# Substitutions in an antibody Fv against a bacterial response regulator

Target, a bacterial response regulator (possibly a single domain): MPQTASKNARAVQRQTARPRIVSVEDDEDVQEVLRTWLSRDYDLVVLPHGEDLIDEVQLLQPDLVMLDIGLPGPDGLLLCQRLRRLSRLATVPILIFSGRQDDEAFLSSVQAGASSFLLKPVTKEELLGRLSELLER

Starting Fv (chains numbered sequentially; H: marks heavy, L: light, and target residues have no prefix): VH: EVQLQQSGPELVKPGASVKVSCKASGYSLTDLLMYWVKQSHGKSLEWIGYILLFRGLASYNQKFKGKATLTVDKSSSTAFMHLNSLTSEDSAVYYCARAMGVGGGILDYWGQGTSVTVSS VL: DIVLTQSPASLAVSLGQRATISCKASQSPGEDEVIYMNWYQQKPGQPPKLLIYAVSNLASAIPARFSGSGSGTDFTLNIHPVQEEDAATYYCQQTQNAPTTFGGGTKLEIK

In silico complex, binder last:
């Protein structure tokens, strides 16, 4: 059986088909953690603030958006609502990745169209597991 | 495979209360968003509320505030809907349903339904 | 609340023909690129089953003979060709504005 040809074809497909994740994250330490944890498996684009998110996602066409609702500047929940009103993002998972723990933030994220909610801090395993679940949907 | 198993039918008297259960399996409970929906005889479907299972946080349709209470027991992976002060207008089939991770409120998996009959 | 009015309340369609079901909203759920108008099928004794979400997207494992379209306040579910197993009641739902609301249903019979 020509196992060598099958292995090579599979490896090439995996290397060229990484899902793209756009993350809005203003904390430079968190940005670096995300790059370290995610860049092997994902094409990660980090935006330091939300002001250009709406324009950038239309260009970047991400497979998933990570959004911190505690951002300075544009309200992260409002950004989530606007993302859901774009045709390119209608079915794209939106993960709220935030240090905010108040009940209003959780309920508001559901109303804004978030797909999932994950509280900082997390382990690498927890984040990768959640991303894998969302991208399988 | 996601499965939502609801408790059996209830026949109760006016003024009583009922507790409908919905047990989830084949799904991560840490991000499970569960909706509750009422279907009255001869009427359409009505949204009652939803609950975030990992926090036990509920949000309600204003119409059902005071009528329904949503809770969760994480250890058994079971959500509950409590209906109080029952009248004949509460007679219906009640469903639990999972919302898709896309756009909240798009209900892709449903329990089998629980019939509640309030006899006068 | 956004009221969804379905028409007709019932229809009978021959095998292989087209069934067209209308859902009209009391006000536009939105004027953005995406409108969250969804469709469900319900057979007697069964829970509803998601067919279409966000106007025109087929849910998993739903046959291509089901299609959705619409904009503004007017939305349509089409079934073509109609098959025996399509006898059911169909509901539209908007999830754009809280509270989410459902249409009154349209019963499809095969004649």

All structures and outcomes here are computational predictions, not measurements.

1. Problem: Is H:D31S + H:L33G + H:F54I + L:Y36R predicted to bind less or more avidly than the starting Fv, our initial reference? Solution: Less avidly. In the reference, H:D31 forms a salt bridge with R137, H:L33 and H:F54 meet hydrophobic V110 and F106, and L:Y36 hydrogen-bonds to the target backbone. The candidate cannot be placed reliably, and no single substitution can be blamed.

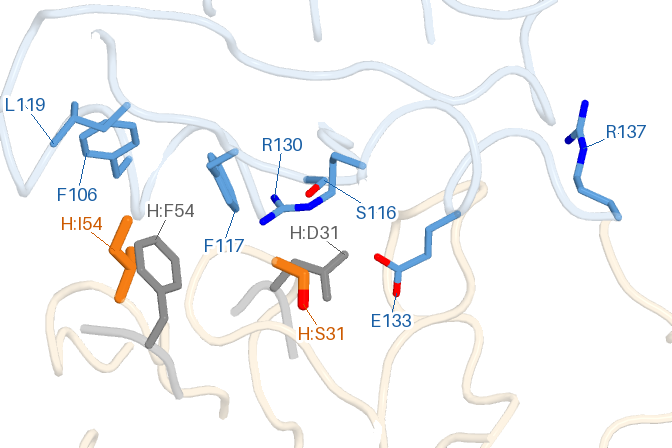
H:D31S and H:F54I near F106, S116, R130 and R137, with old side chains gray, new ones orange and target residues blue. These views use one predicted model apiece and draw its polar contacts as dashes; some don't hold up in repeat predictions, and the text doesn't count them.

2. Problem: Does L:Y36F compromise predicted recognition? Solution: Yes, severely. This CDR-L1 tyrosine hydrogen-bonds to the backbone of R84 and A90. The new binding geometry is uncertain, but phenylalanine lacks only the hydroxyl, suggesting that this group is an important anchor.

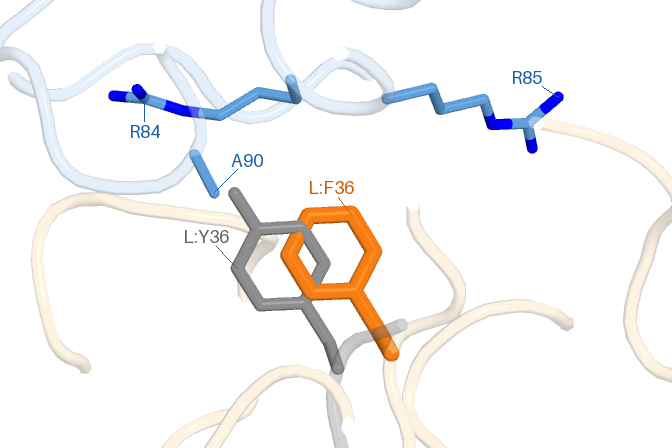
L:Y36F beside R84, R85 and A90.

3. Problem: Is modelled binding lost with L:E33T + L:Y36I? Solution: It declines. In CDR-L1, L:E33 hydrogen-bonds to the side chain and backbone of S87. Threonine may be too short to do likewise, and isoleucine lacks the tyrosine hydroxyl, although no dependable structure confirms either explanation.

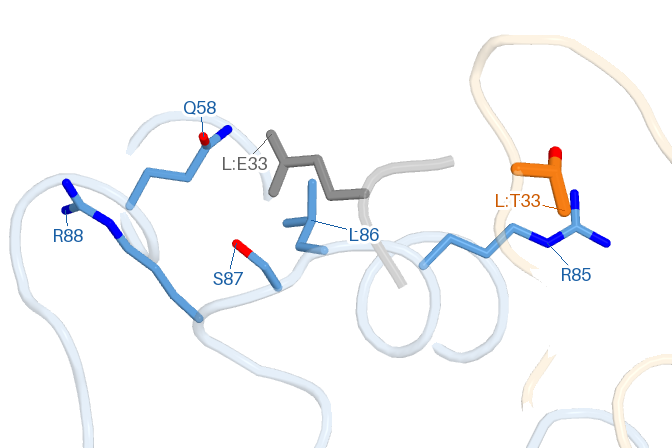
L:E33T, overlaid on the earlier design's pose, near R85, L86 and S87.

4. Problem: Is H:S28F expected to hold the target more tightly? Solution: Seemingly not; its grip loosens. H:S28, in CDR-H1, only grazes E133. A bulky aromatic ring may fit poorly beside that acidic helix residue, but the candidate's contacts are unresolved.

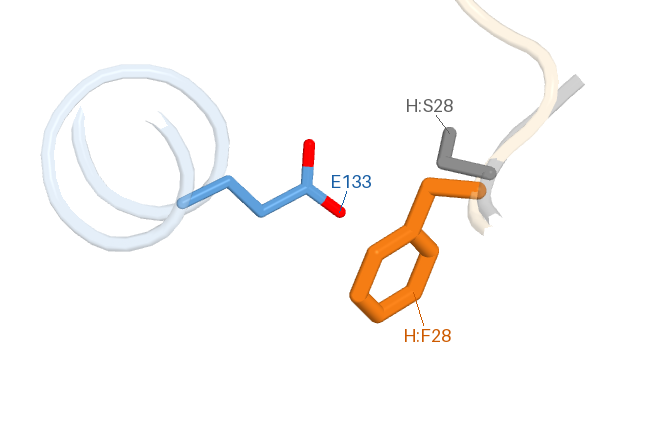
H:S28F, overlaid on the earlier design's pose, near E133.

5. Problem: How is predicted binding affected by H:S28T + L:Y36F? Solution: Negatively. Threonine adds a methyl group near E133, while phenylalanine again removes the hydroxyl that bonds to the target backbone. That loss is the likely cause. Without a reliable placement, it is unclear why the decline is milder than with L:Y36F alone.

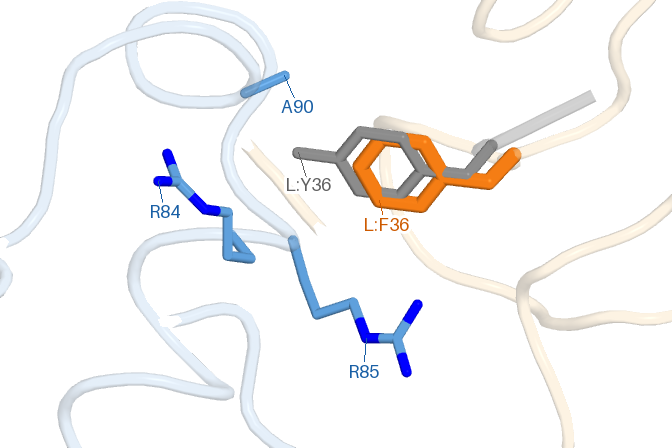
L:Y36F with R84, R85 and A90.

6. Problem: Is H:G103K predicted to bind less or more avidly than the reference? Solution: More avidly, and it becomes the reference. The CDR-H3 glycine scarcely reaches R84 and G113, whereas lysine rests against both. Since lysine and arginine are both positive, the gain probably comes from the long side chain filling space.

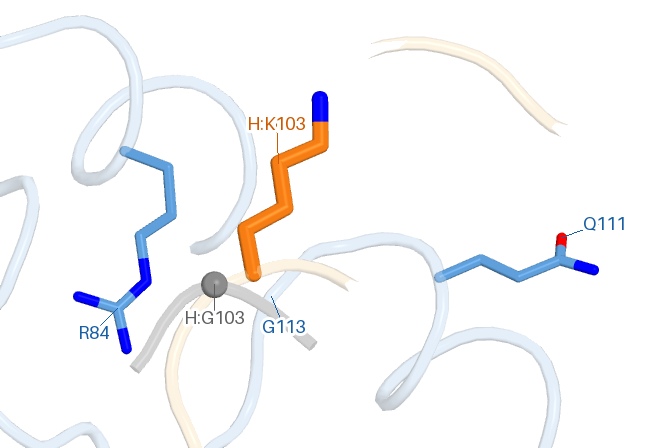
H:G103K near R84, Q111 and G113.

7. Problem: Does H:V102T compromise modelled recognition? Solution: No, recognition is essentially unaffected, and the reference stays. Valine and threonine have similar shapes, and either one at this CDR-H3 position lies against T91. A new contact between L:E33 and L86 brings no evident advantage.

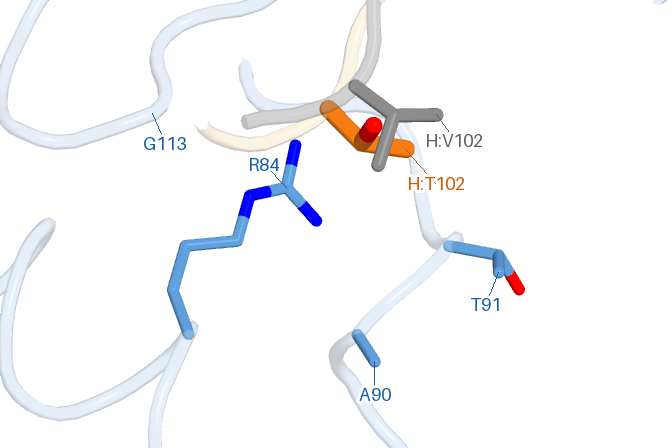
H:V102T beside A90 and T91.

8. Problem: Is predicted binding lost with H:S28P + H:V102T + L:D32G + L:Q96R? Solution: No, it is gained, and all four substitutions enter the reference. H:P28 meets E133 more fully than serine did, and H:T102 stays against T91. L:G32 gives up the salt bridge to R85, but neighbouring L:E31 takes it over, perhaps helped by glycine's flexibility. Position L:96, in CDR-L3, makes no lasting contact before or after. Elsewhere, H:D31 regains its salt bridge with R137, while H:K103 leaves G113 and L:V34 leaves S87. The credit cannot be assigned to one substitution.

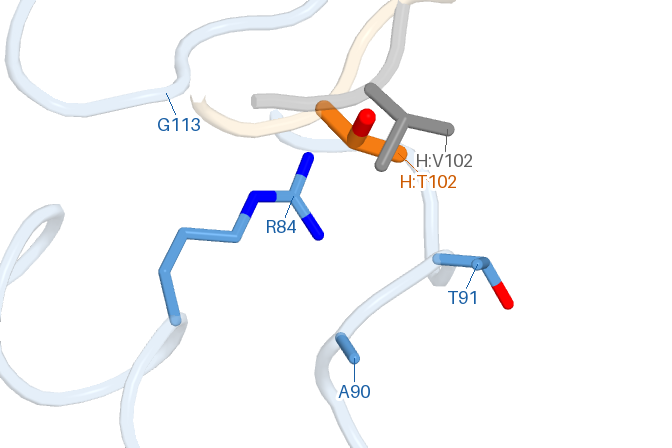
H:V102T among R84, A90, T91 and G113.

9. Problem: Is H:Y27E + H:R55V + H:G101Y + L:G32D expected to hold the target more tightly? Solution: Seemingly not; its grip loosens greatly. In CDR-H2, H:R55 pairs with D103, hydrogen-bonds to the Q101 backbone and leans on F106, and valine cannot supply those polar interactions. In CDR-H3, H:G101 bonds through its backbone to R84 and S115, while H:Y27 and L:G32 merely brush R137 and R85, respectively. Losing the arginine is a plausible cause, but the substitutions are confounded and the new geometry is uncertain.

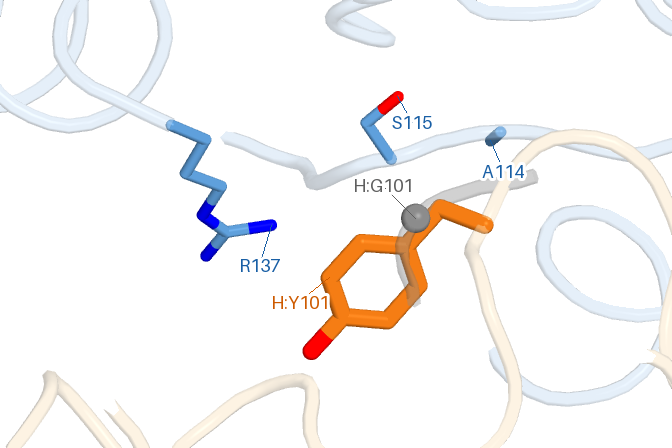
H:G101Y near A114, S115 and R137.

10. Problem: How is computed binding affected by H:L57Y? Solution: Very negatively. This CDR-H2 leucine nestles against D103, F106 and L107 on a target helix. No trustworthy arrangement emerges for the candidate, but tyrosine's rigid ring may be too large for the site.

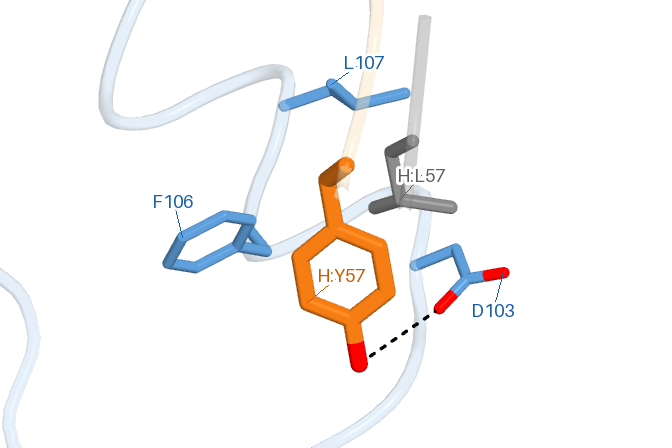
H:L57Y beside D103, F106 and L107.

11. Problem: Is H:T30S + H:F54Y + H:L57G + L:S60R predicted to bind less or more avidly than the reference? Solution: Far less avidly. In the reference, H:T30 hydrogen-bonds to R130, H:F54 contacts F106 and L119, and L:S60 in CDR-L2 has no stable partner. Glycine removes the H:L57 side chain from the helix, and tyrosine brings a hydroxyl to a hydrophobic patch. Either could hurt, though the resulting contacts are unknown.

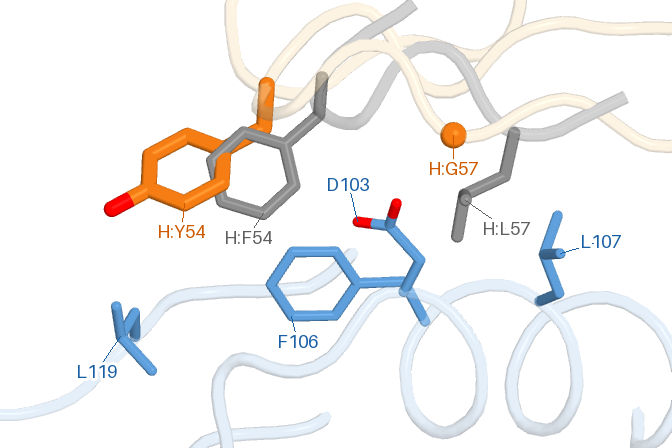
H:L57G and H:F54Y near D103, F106, L107 and L119.

12. Problem: Does H:G101T + L:A98V compromise predicted recognition? Solution: Yes, severely. H:T101 touches S115 and keeps the backbone hydrogen bond to it, but the bond to R84 disappears, as does the contact of H:K103 with R84. Position L:98, in CDR-L3, has no steady partner either way, so a disturbed CDR-H3 seems the likelier cause.

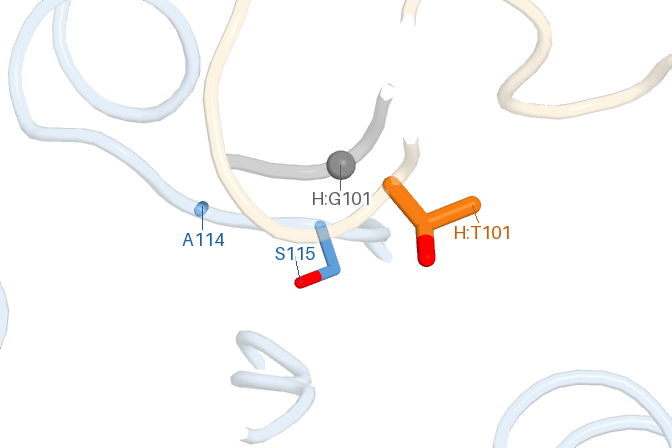
H:G101T beside A114 and S115.

13. Problem: Is modelled binding lost with H:L33A + H:F54E + H:R55Q + H:L57N? Solution: Yes, it declines sharply. H:A33 no longer reaches V110, and H:E54 trades hydrophobic contacts for a salt bridge with R130, which loses its bond to H:T30. H:Q55 retains only F106, while H:N57 leaves F106 and hydrogen-bonds to D103. H:L52 also shifts from F117 to L107. The new polar interactions apparently cannot repay the lost hydrophobic contact and D103 salt bridge.

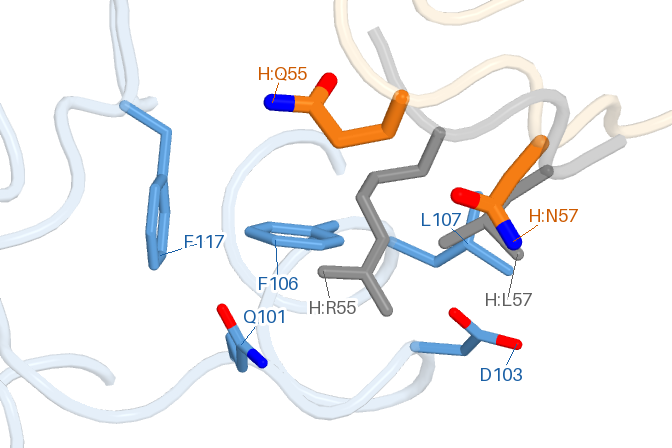
H:L57N and H:R55Q near Q101, D103, F106 and L107.

14. Problem: Is H:G101T + L:Y36F expected to hold the target more tightly? Solution: Seemingly not; its grip loosens greatly. H:T101 touches S115 without glycine's backbone hydrogen bonds, L:F36 only skims R84, and H:K103 loses R84. Although H:Y50 gains contact with L107, the pattern suggests that the interactions around R84 matter more.

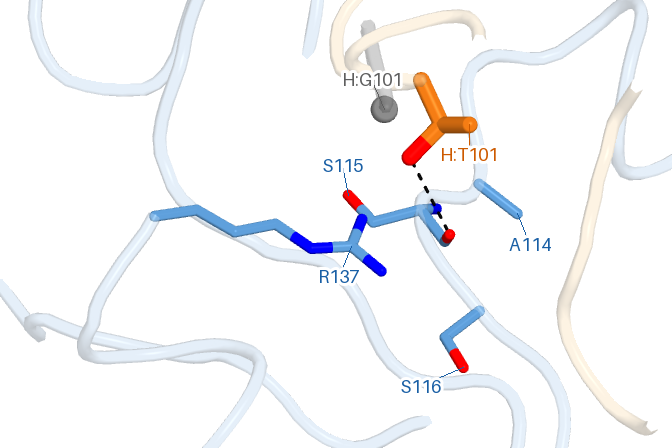
H:G101T near S115, S116 and R137.

15. Problem: How is predicted binding affected by H:L57F? Solution: Very negatively. Leucine's fit against D103, F106 and L107 gives way to an uncertain arrangement. Because phenylalanine fares like tyrosine, the trouble is probably the ring's bulk or shape rather than the hydroxyl.

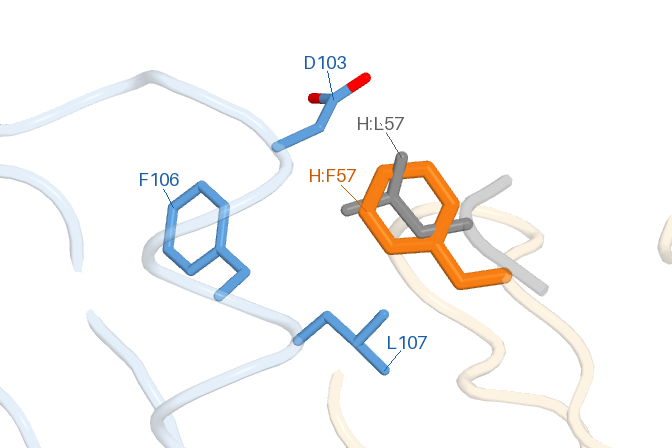
H:L57F beside D103, F106 and L107.

16. Problem: Is H:L52V predicted to bind less or more avidly than the reference? Solution: Less avidly. This CDR-H2 leucine reaches F117 on a target strand, whereas the shorter valine meets F106 instead. The salt bridge between H:D31 and R137 also disappears. Reach seems to matter here as well as hydrophobicity.

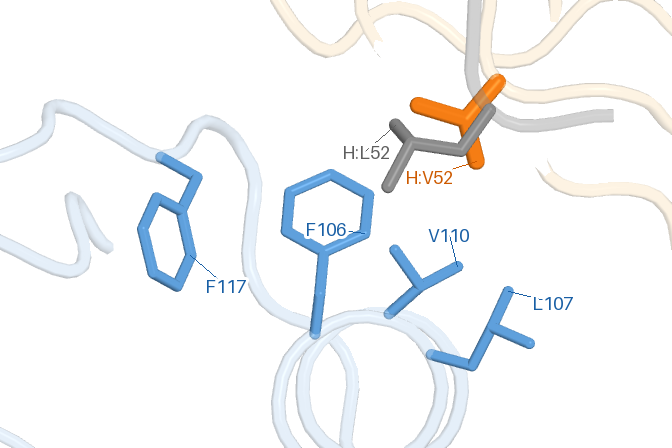
H:L52V among F106, L107, V110 and F117.

17. Problem: Does H:L57I + H:G101F compromise modelled recognition? Solution: No, recognition improves, and this candidate becomes the reference. H:I57 keeps D103 and L107 but releases F106. H:F101 exchanges glycine's backbone hydrogen bonds for contact with P93, S115, L134 and R137. Nearby, H:R98 settles against R137, the H:A99 backbone bonds to R137, and H:T102 bonds to the A90 backbone. The ring plausibly covers a partly hydrophobic patch beyond threonine's reach, though neither substitution is tested alone. The earlier H:G101Y candidate may have suffered from its hydroxyl or its accompanying substitutions.

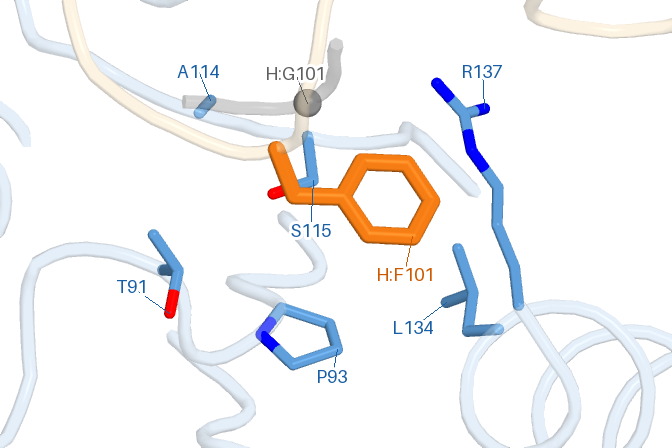
H:G101F among P93, S115, L134 and R137.

The best design is candidate 17, predicted to bind far better than the starting Fv. It carries H:S28P + H:L57I + H:G101F + H:V102T + H:G103K + L:D32G + L:Q96R.

Final sequence: VH: EVQLQQSGPELVKPGASVKVSCKASGYPLTDLLMYWVKQSHGKSLEWIGYILLFRGIASYNQKFKGKATLTVDKSSSTAFMHLNSLTSEDSAVYYCARAMFTKGGILDYWGQGTSVTVSS VL: DIVLTQSPASLAVSLGQRATISCKASQSPGEGEVIYMNWYQQKPGQPPKLLIYAVSNLASAIPARFSGSGSGTDFTLNIHPVQEEDAATYYCQQTRNAPTTFGGGTKLEIK

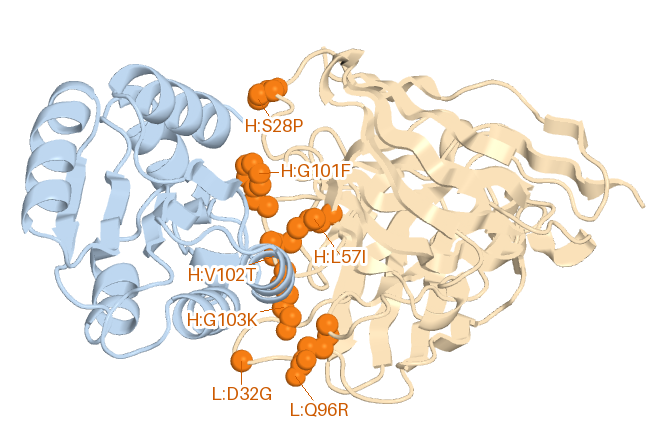
The final complex, with the target pale blue, the binder pale orange and side chains that differ from the start as orange spheres.

Against this target, the predictions favor hydrophobic cover for F106, L107, V110 and F117, supplied by H:L33, H:Y50, H:L52, H:F54 and leucine or isoleucine at H:57. Polar partners surround that patch: H:R55 for D103, H:T30 and H:D31 for R130, an acidic CDR-L1 residue for R85, L:E33 for S87, and especially the L:Y36 hydroxyl for the R84 backbone. They also favor lysine at H:103 against R84, and valine or threonine at H:102. Phenylalanine at H:101 and proline at H:28 are supported only in combinations.

The predictions argue against removing the L:Y36 hydroxyl, placing aromatic rings at H:57 or phenylalanine at H:28, and shortening H:L52. On evidence from combined substitutions, they also disfavor threonine at H:101, replacing H:R55, and making the hydrophobic CDR-H2 positions polar.